Reshaping a minibinder against a NifU-related protein

The target, a NifU-related protein from Candidatus Mycoplasma haematominutum: MYLYHFLVYNLARMTKYFIDDPSFAKMKPFKNPNCEDEMKIIVKSNSMRVEGIKVQCKGCALMKASINAVCLEIEDKPLRQAISIINNYLDMLNGLQYHEILLSENLRIMNLFQDSAHRMECILLGAESMKKVLTHGGS

The starting binder, 63 residues long: NMTPTERLLEAFIIFSTQEKLSPEIKKRLIDGLEDLIKIAKKDKDDALEFFASNLLEAVKKAN

This is the structural model for those sequences.
Amino acid sequence: MYLYHFLVYNLARMTKYFIDDPSFAKMKPFKNPNCEDEMKIIVKSNSMRVEGIKVQCKGCALMKASINAVCLEIEDKPLRQAISIINNYLDMLNGLQYHEILLSENLRIMNLFQDSAHRMECILLGAESMKKVLTHGGS
Amino acid sequence: NMTPTERLLEAFIIFSTQEKLSPEIKKRLIDGLEDLIKIAKKDKDDALEFFASNLLEAVKKAN
């Protein structure tokens, strides 16, 4: 049913986390090798919880919808829980076994685009980028 | 007086609630979605362009 696509459209237009920061200019973006999609992410660095999320991105609507869905789910969560949520989401997107009841509707509906590898690359970038930030010192 | 987002929602509702599209409703949906795509391109609204185009393709394939 195409009505669920409108929910993804609403996620793509959300601006809550798209907050400018002067430090973005000096950051190396996360990129997919075969497209122009780019993403930069800042998370508050001295917190054991996911706080202060700022995102700058260039790219398709599905990439924006995906990172917004991730941010809504992980904001204010303990770091370990946020990483667990992201791993479960990545498992779903990659067609692996996952725990459906542990994903929010905003994350689960991204599965509507599983039939297109190109679209899935856009959807994956944000979650992969956030995982790297949370695990490699963007906290 | 409908915004582009409200027009897109209306198109999704009409398409989703009809088991078959009459030729008249199909033409109205196509014309409206093509207009939304023009607006999206003019405004550089990537989300509107993507979702209006995606729905337009589905409408064109429907019986």

The site is largely helical and aromatic. Target Tyr2, His5, Phe6 and Tyr9 meet the binder's first helix, while its third helix shares much of that surface and reaches target Val8, Leu62, Phe113 and Arg119. Target Arg13 forms a salt bridge with Asp45 in a binder loop.

All structures and binding outcomes here are computed predictions, not measurements. Each mutant is built from and compared with the baseline, the best design so far. Replacements are always in the binder, and target residues are labelled as such.

Q: Is the predicted effect of Leu9 to Lys plus Phe12 to Tyr on affinity positive, negative, or null?

A: Positive, and this mutant becomes the baseline. Both first-helix positions keep their partners: Lys9 lies against target Phe6, and Tyr12 against target Tyr2, His5 and Phe6. Adding polar tips while keeping carbon for packing may suit a partly exposed surface, but neither replacement can be credited alone.

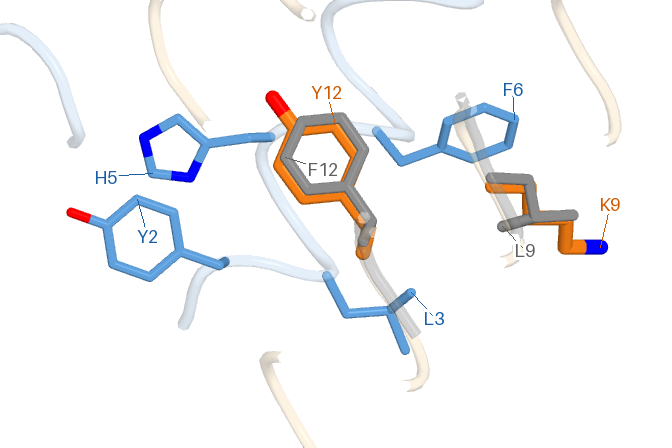
Leu9 to Lys and Phe12 to Tyr, with old side chains gray, new ones orange, and target Tyr2, Leu3, His5 and Phe6 blue. Only one of the repeated predictions is pictured each time, with dashes for its possible hydrogen bonds; the description keeps to bonds found in a majority of the models.

Q: Can you tell me whether Phe50 to Ala with Asn54 to Ile improves or worsens predicted binding?

A: It worsens it. On the third helix, Phe50 covers target Leu62, Phe113 and Arg119, whereas alanine only grazes target Ala61. Ile54 makes fuller contact with target Arg119 than asparagine does, and Phe51 picks up target Leu62, but these apparently cannot make up for the missing ring.

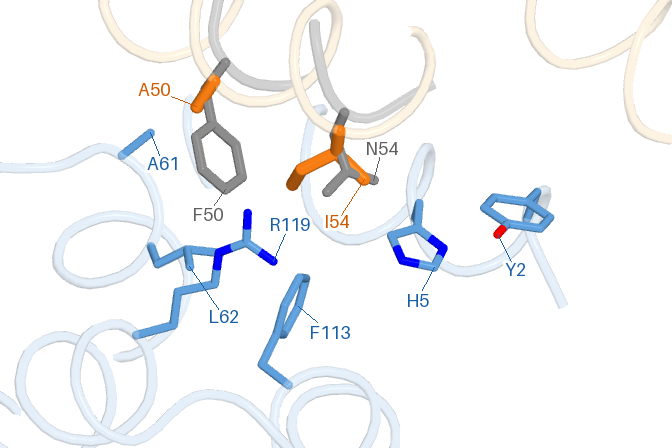
Phe50 to Ala and Asn54 to Ile beside target Ala61, Leu62, Phe113 and Arg119.

Q: Judge the mutant with Leu8 to Lys, Tyr12 to Val and Phe51 to Tyr: does modelled binding drop?

A: Yes, steeply, and the binder cannot be placed reliably. In the baseline, Leu8 rests on target Phe6 and Tyr9, and Phe51 sits among target His5, Val8, Tyr9 and Phe113. Adding charge or a hydroxyl there could be costly, as could losing the ring at position 12.

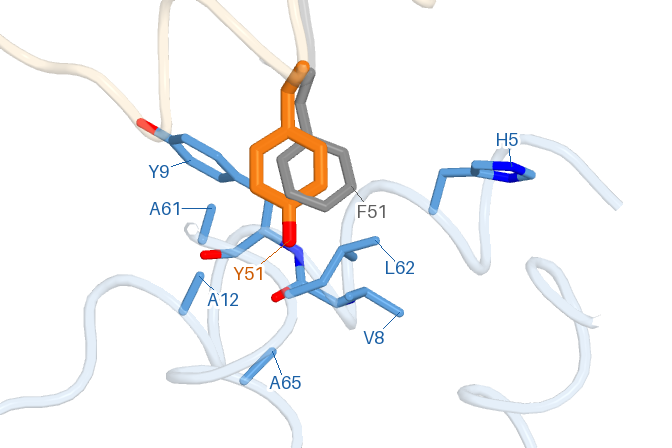
Phe51 to Tyr, overlaid on the baseline pose, near target His5, Val8 and Tyr9.

Q: Could you check whether Lys9 to Arg with Phe15 to Trp gives the target a stronger predicted partner than the baseline?

A: No, a weaker one. Arg9 keeps lysine's contact with target Phe6, but Trp15 loses the hold that Phe15 has on target Tyr2. The larger ring may fit poorly at this end of the first helix, though arginine could contribute too.

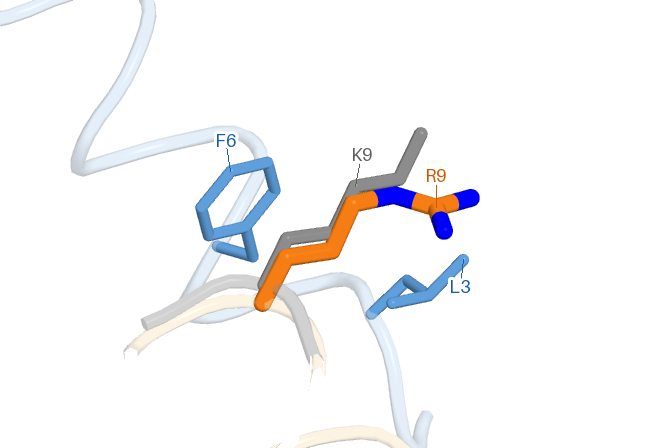
Lys9 to Arg beside target Leu3 and Phe6.

Q: If we change Tyr12 to Phe and Phe51 to Asn, do we lose predicted affinity?

A: Yes, it falls sharply, leaving no dependable bound structure. Phe12 already packs against target Tyr2, His5 and Phe6 in the starting design, so suspicion falls mainly on Asn51. A small polar amide is probably a poor substitute for a ring among target Val8, Tyr9 and Phe113.

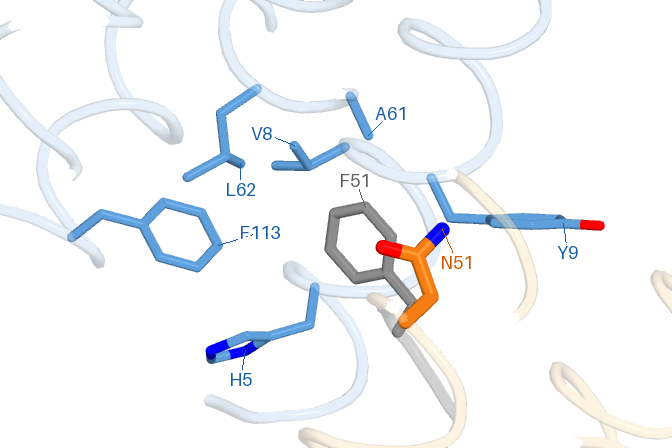
Phe51 to Asn, overlaid on the baseline pose, near target Val8, Tyr9 and Phe113.

Q: Is the computed effect of Glu19 to Lys plus Asn54 to Asp on affinity positive, negative, or null?

A: Positive, and both replacements join the baseline. Asn54 only brushes target His5 and Arg119, whereas negatively charged Asp54 forms a salt bridge with that arginine. Phe50 also gains target Ala61. Loop position 19 has no lasting target contact before or after, so the bridge is the likelier explanation, although it is not tested alone.

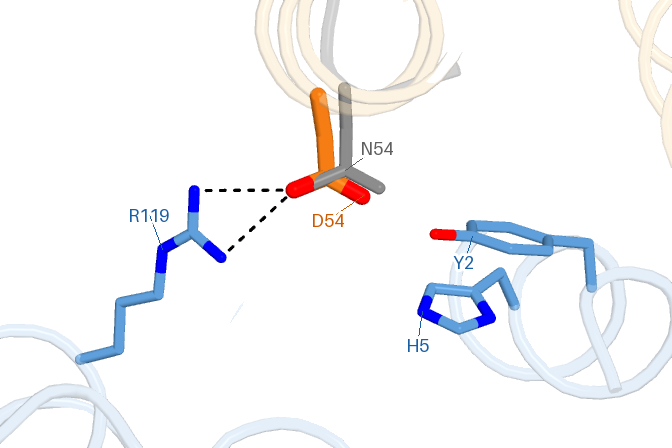
Asn54 to Asp beside target Tyr2, His5 and Arg119.

Q: Does Ile13 to Thr with Ala52 to Ser improve or worsen modelled binding?

A: Neither; it looks neutral, and the baseline stays. Either side chain at position 13 just skims target Leu3, and neither at position 52 engages the target. Small polar groups seem tolerable at these peripheral positions.

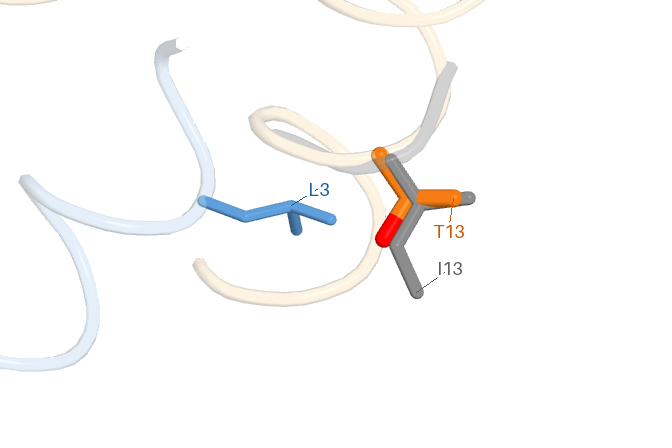
Ile13 to Thr beside target Leu3.

Q: Judge the mutant with Leu48 to Gly and Phe50 to Leu: does predicted binding drop?

A: Yes, by a wide margin, and the binder's placement becomes uncertain. Glycine removes the side chain that leans on target Tyr9 and may loosen the third helix. Leucine also lacks the flat face that Phe50 offers target Ala61, Leu62 and Arg119.

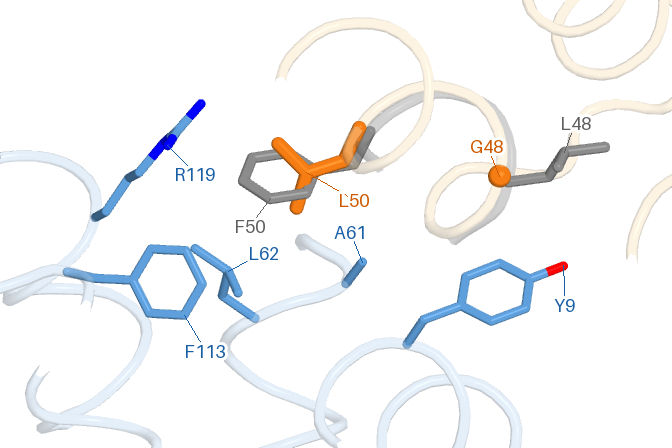
Leu48 to Gly and Phe50 to Leu near target Tyr9, Ala61, Leu62 and Arg119.

Q: Could you check whether Ile13 to Thr with Ile37 to Val makes a stronger predicted partner?

A: No, an equivalent one, so neither is kept. Thr13 again skims target Leu3, and position 37, in the second helix, stays out of the interface. Leu8 regains contact with target Phe6 and Ser16 hydrogen-bonds to the backbone of target Leu3, with no evident benefit.

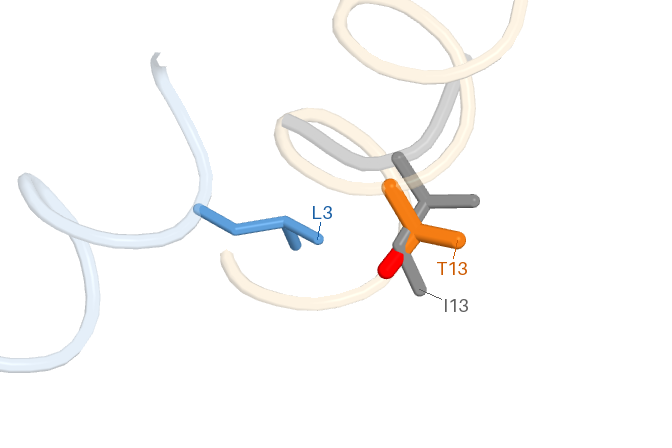
Ile13 to Thr next to target Leu3.

Q: If we change Tyr12 to Met and Phe15 to Tyr, do we lose computed affinity?

A: No, it is about the same, and the baseline stands. Met12 reaches the same target Tyr2, His5 and Phe6, suggesting that a long, flexible, nonpolar chain can stand in for the ring. Tyr15 stays against target Tyr2, whose backbone gains a hydrogen bond with Ser16.

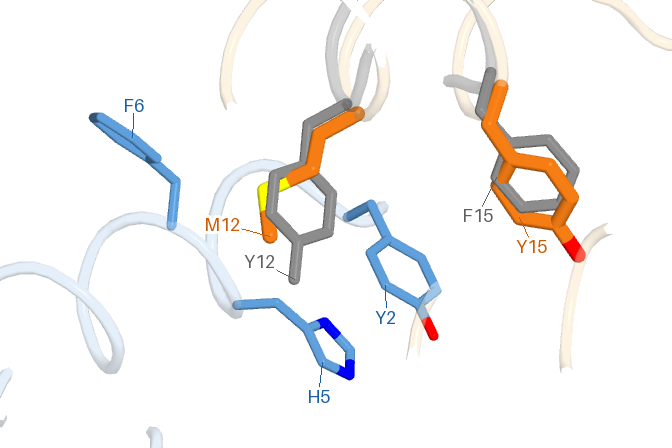
Tyr12 to Met and Phe15 to Tyr beside target Tyr2, His5 and Phe6.

Q: Is the predicted effect of Tyr12 to Ile, Phe50 to Gln and Phe51 to Asp on affinity positive, negative, or null?

A: Strongly negative, with no trustworthy arrangement of the complex. Both third-helix rings become polar side chains, and burying aspartate's charge against target Val8, Tyr9 and Phe113 would probably be expensive. The share due to branched Ile12 cannot be separated out.

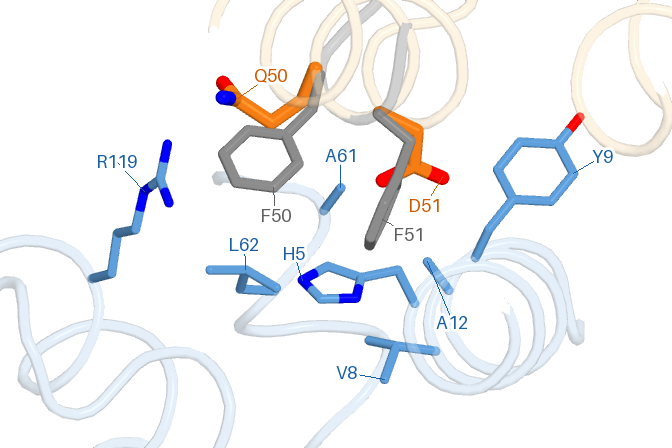
Phe50 to Gln and Phe51 to Asp, overlaid on the baseline pose, near target Val8, Tyr9, Leu62 and Arg119.

Q: Can you tell me whether Phe51 to Tyr with Asp54 to Arg improves or worsens expected binding?

A: It worsens it greatly, and the new contacts cannot be read reliably. Arg54 gives up the salt bridge and would face target Arg119 with a like charge. Tyr51 would bring a hydroxyl into the mostly nonpolar space by target Val8. Either could hurt.

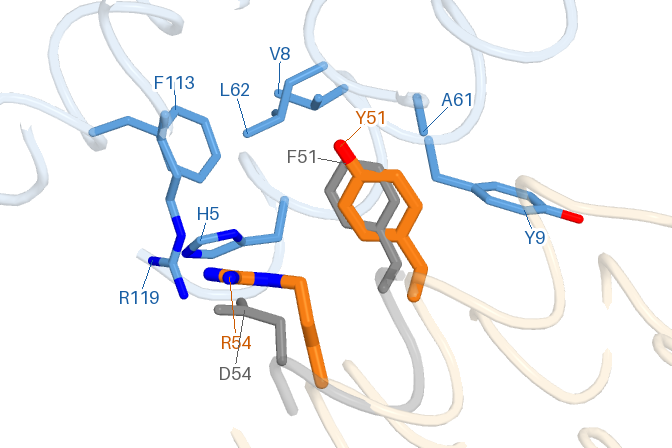
Phe51 to Tyr and Asp54 to Arg near target Val8, Tyr9, Phe113 and Arg119.

Q: Judge the mutant with Ala47 to Val and Leu55 to Asn: does computed binding drop?

A: Yes, heavily. Ala47 touches target Tyr9, and valine extends to target Ala12, Arg13 and Ala61 as well. Yet Phe50 loses target Arg119, Phe51 loses target Phe113, and Asn55 gives up leucine's light touch on target Tyr2. Valine may wedge the third helix out of position, so that local gains cost contacts elsewhere.

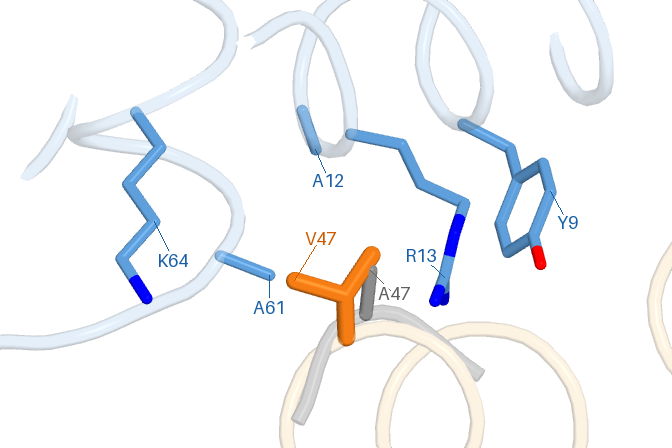
Ala47 to Val beside target Tyr9, Ala12, Arg13 and Ala61.

Q: Could you check whether Phe15 to Ile, Ser16 to Ala and Ala47 to Gly together make a stronger predicted partner?

A: No, a far weaker one, without a convincing bound position. The replacements remove a ring from target Tyr2, a hydroxyl near target Tyr2 and Leu3, and a methyl from target Tyr9. These losses may add up, and glycine may also destabilize the third helix.

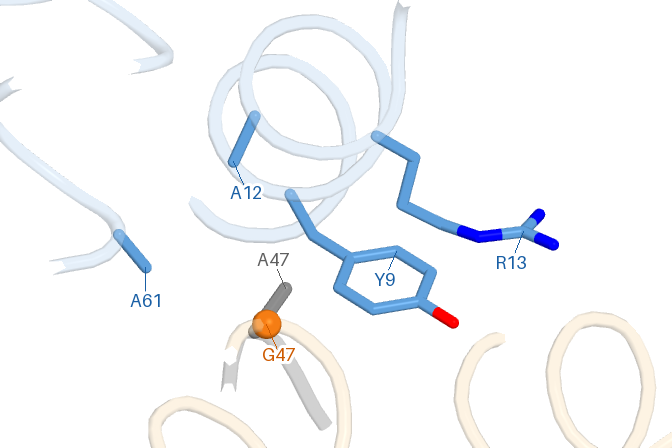
Ala47 to Gly near target Tyr9, Ala12, Arg13 and Ala61.

Q: If we change Leu8 to Trp, Ile13 to Tyr and Phe51 to Leu, do we lose modelled affinity?

A: Yes, a great deal, and how the binder sits is unresolved. Larger rings at positions 8 and 13 could crowd target Tyr9 and Leu3. Leu51 remains hydrophobic but may underfill the space among target Val8, Tyr9 and Phe113.

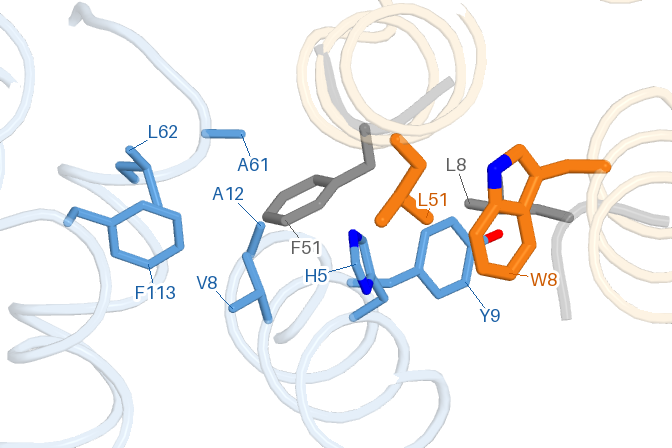
Leu8 to Trp and Phe51 to Leu near target His5, Val8, Tyr9 and Phe113.

Q: Is the expected effect of Leu8 to Val plus Lys9 to Gln on affinity positive, negative, or null?

A: Very negative, and no reliable complex emerges. In the baseline, Leu8 meets target Tyr9 and Lys9 meets target Phe6. Valine is shorter than leucine and less suited to a helix, while glutamine removes a charge. Either might explain why such modest changes cost so much.

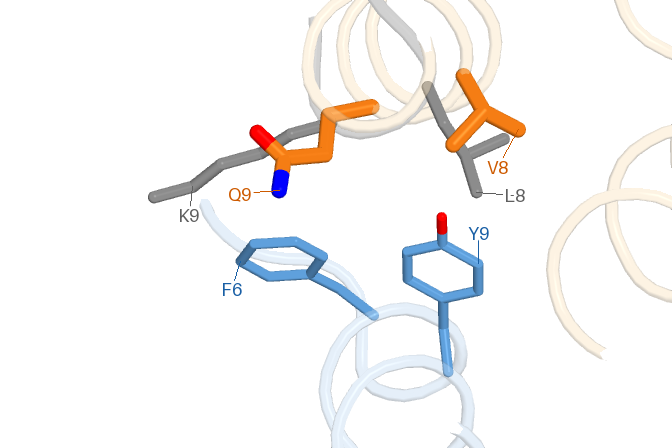
Leu8 to Val and Lys9 to Gln near target Phe6 and Tyr9.

Q: Do Glu10 to Leu, Phe15 to Met and Lys60 to Arg together improve or worsen predicted binding?

A: They improve it, and all three enter the baseline. Met15 takes over the ring's packing against target Tyr2. Positions 10 and 60, on the first and third helices, have no persistent target contact in either design. The contacts do not explain this gain.

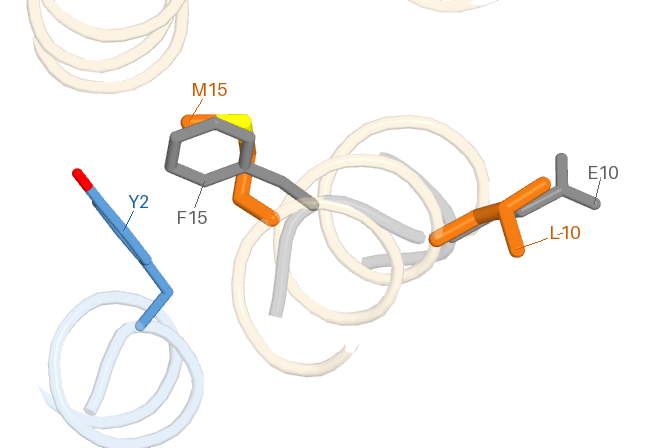
Phe15 to Met and Glu10 to Leu, shown with target Tyr2.

Q: Judge the mutant with Leu8 to Phe, Asp45 to Pro and Phe50 to Asn: does modelled binding drop?

A: Yes, severely, and the bound geometry is in doubt. Proline cannot keep the salt bridge to target Arg13, and asparagine offers little nonpolar surface to target Ala61 and Leu62. Phe8 may also crowd target Tyr9, so no single cause stands out.

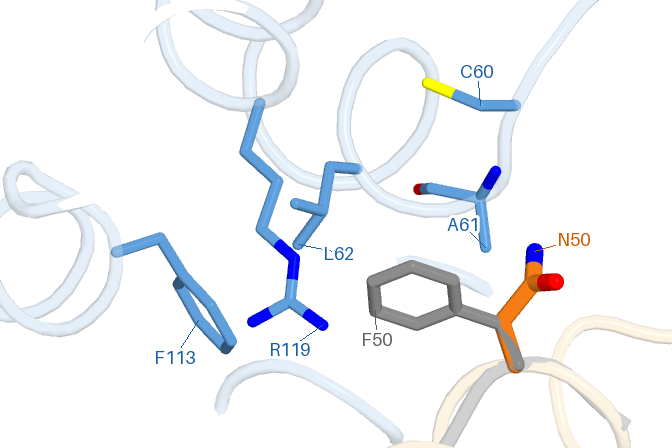
Phe50 to Asn, overlaid on the baseline pose, near target Ala61, Leu62, Phe113 and Arg119.

The best design carries Leu9 to Lys, Glu10 to Leu, Phe12 to Tyr, Phe15 to Met, Glu19 to Lys, Asn54 to Asp and Lys60 to Arg. It is predicted to bind far better than the start, with a confidently modelled interface.

Its sequence: NMTPTERLKLAYIIMSTQKKLSPEIKKRLIDGLEDLIKIAKKDKDDALEFFASDLLEAVRKAN

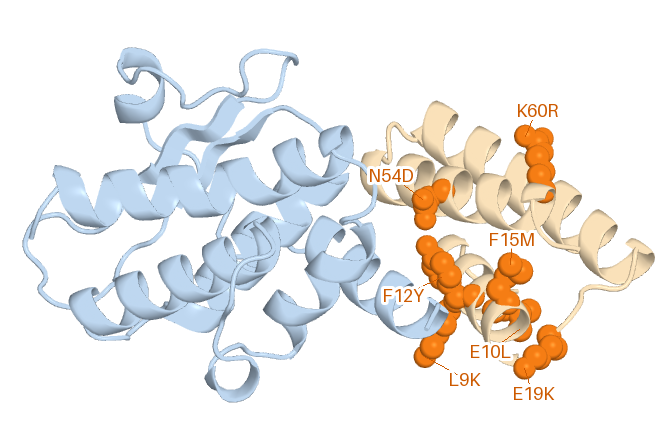
The final complex, with the target pale blue, the binder pale orange, and side chains that differ from the start as orange spheres.

For this target, the predictions favor an aromatic center on the binder's third helix: Phe51 against target Val8, Tyr9 and Phe113, and Phe50 against target Ala61, Leu62 and Arg119. Acidic residues flank it, with Asp45 pairing with target Arg13 and Asp54 with target Arg119. Leu8, Leu48, a small Ala47 and a hydrogen-bonding Thr5 surround target Tyr9.

The first helix allows more choice around target Tyr2, His5 and Phe6. Tyrosine, phenylalanine and methionine all maintain packing at positions 12 and 15, with Lys9, Tyr12 and Met15 in the favored combination. Peripheral position 13 tolerates threonine.

The predictions argue against replacing Leu8, Phe50 or Phe51, since every mutant doing so fares worse. They also disfavor mutants with glycine in the third helix, valine at 47, arginine at 54 or tryptophan at 15. Each of these comes with other replacements, so the individual warnings are inferences. Overall, the predictions favor keeping the close-fitting hydrophobic center intact and matching the target's arginines with negative charge.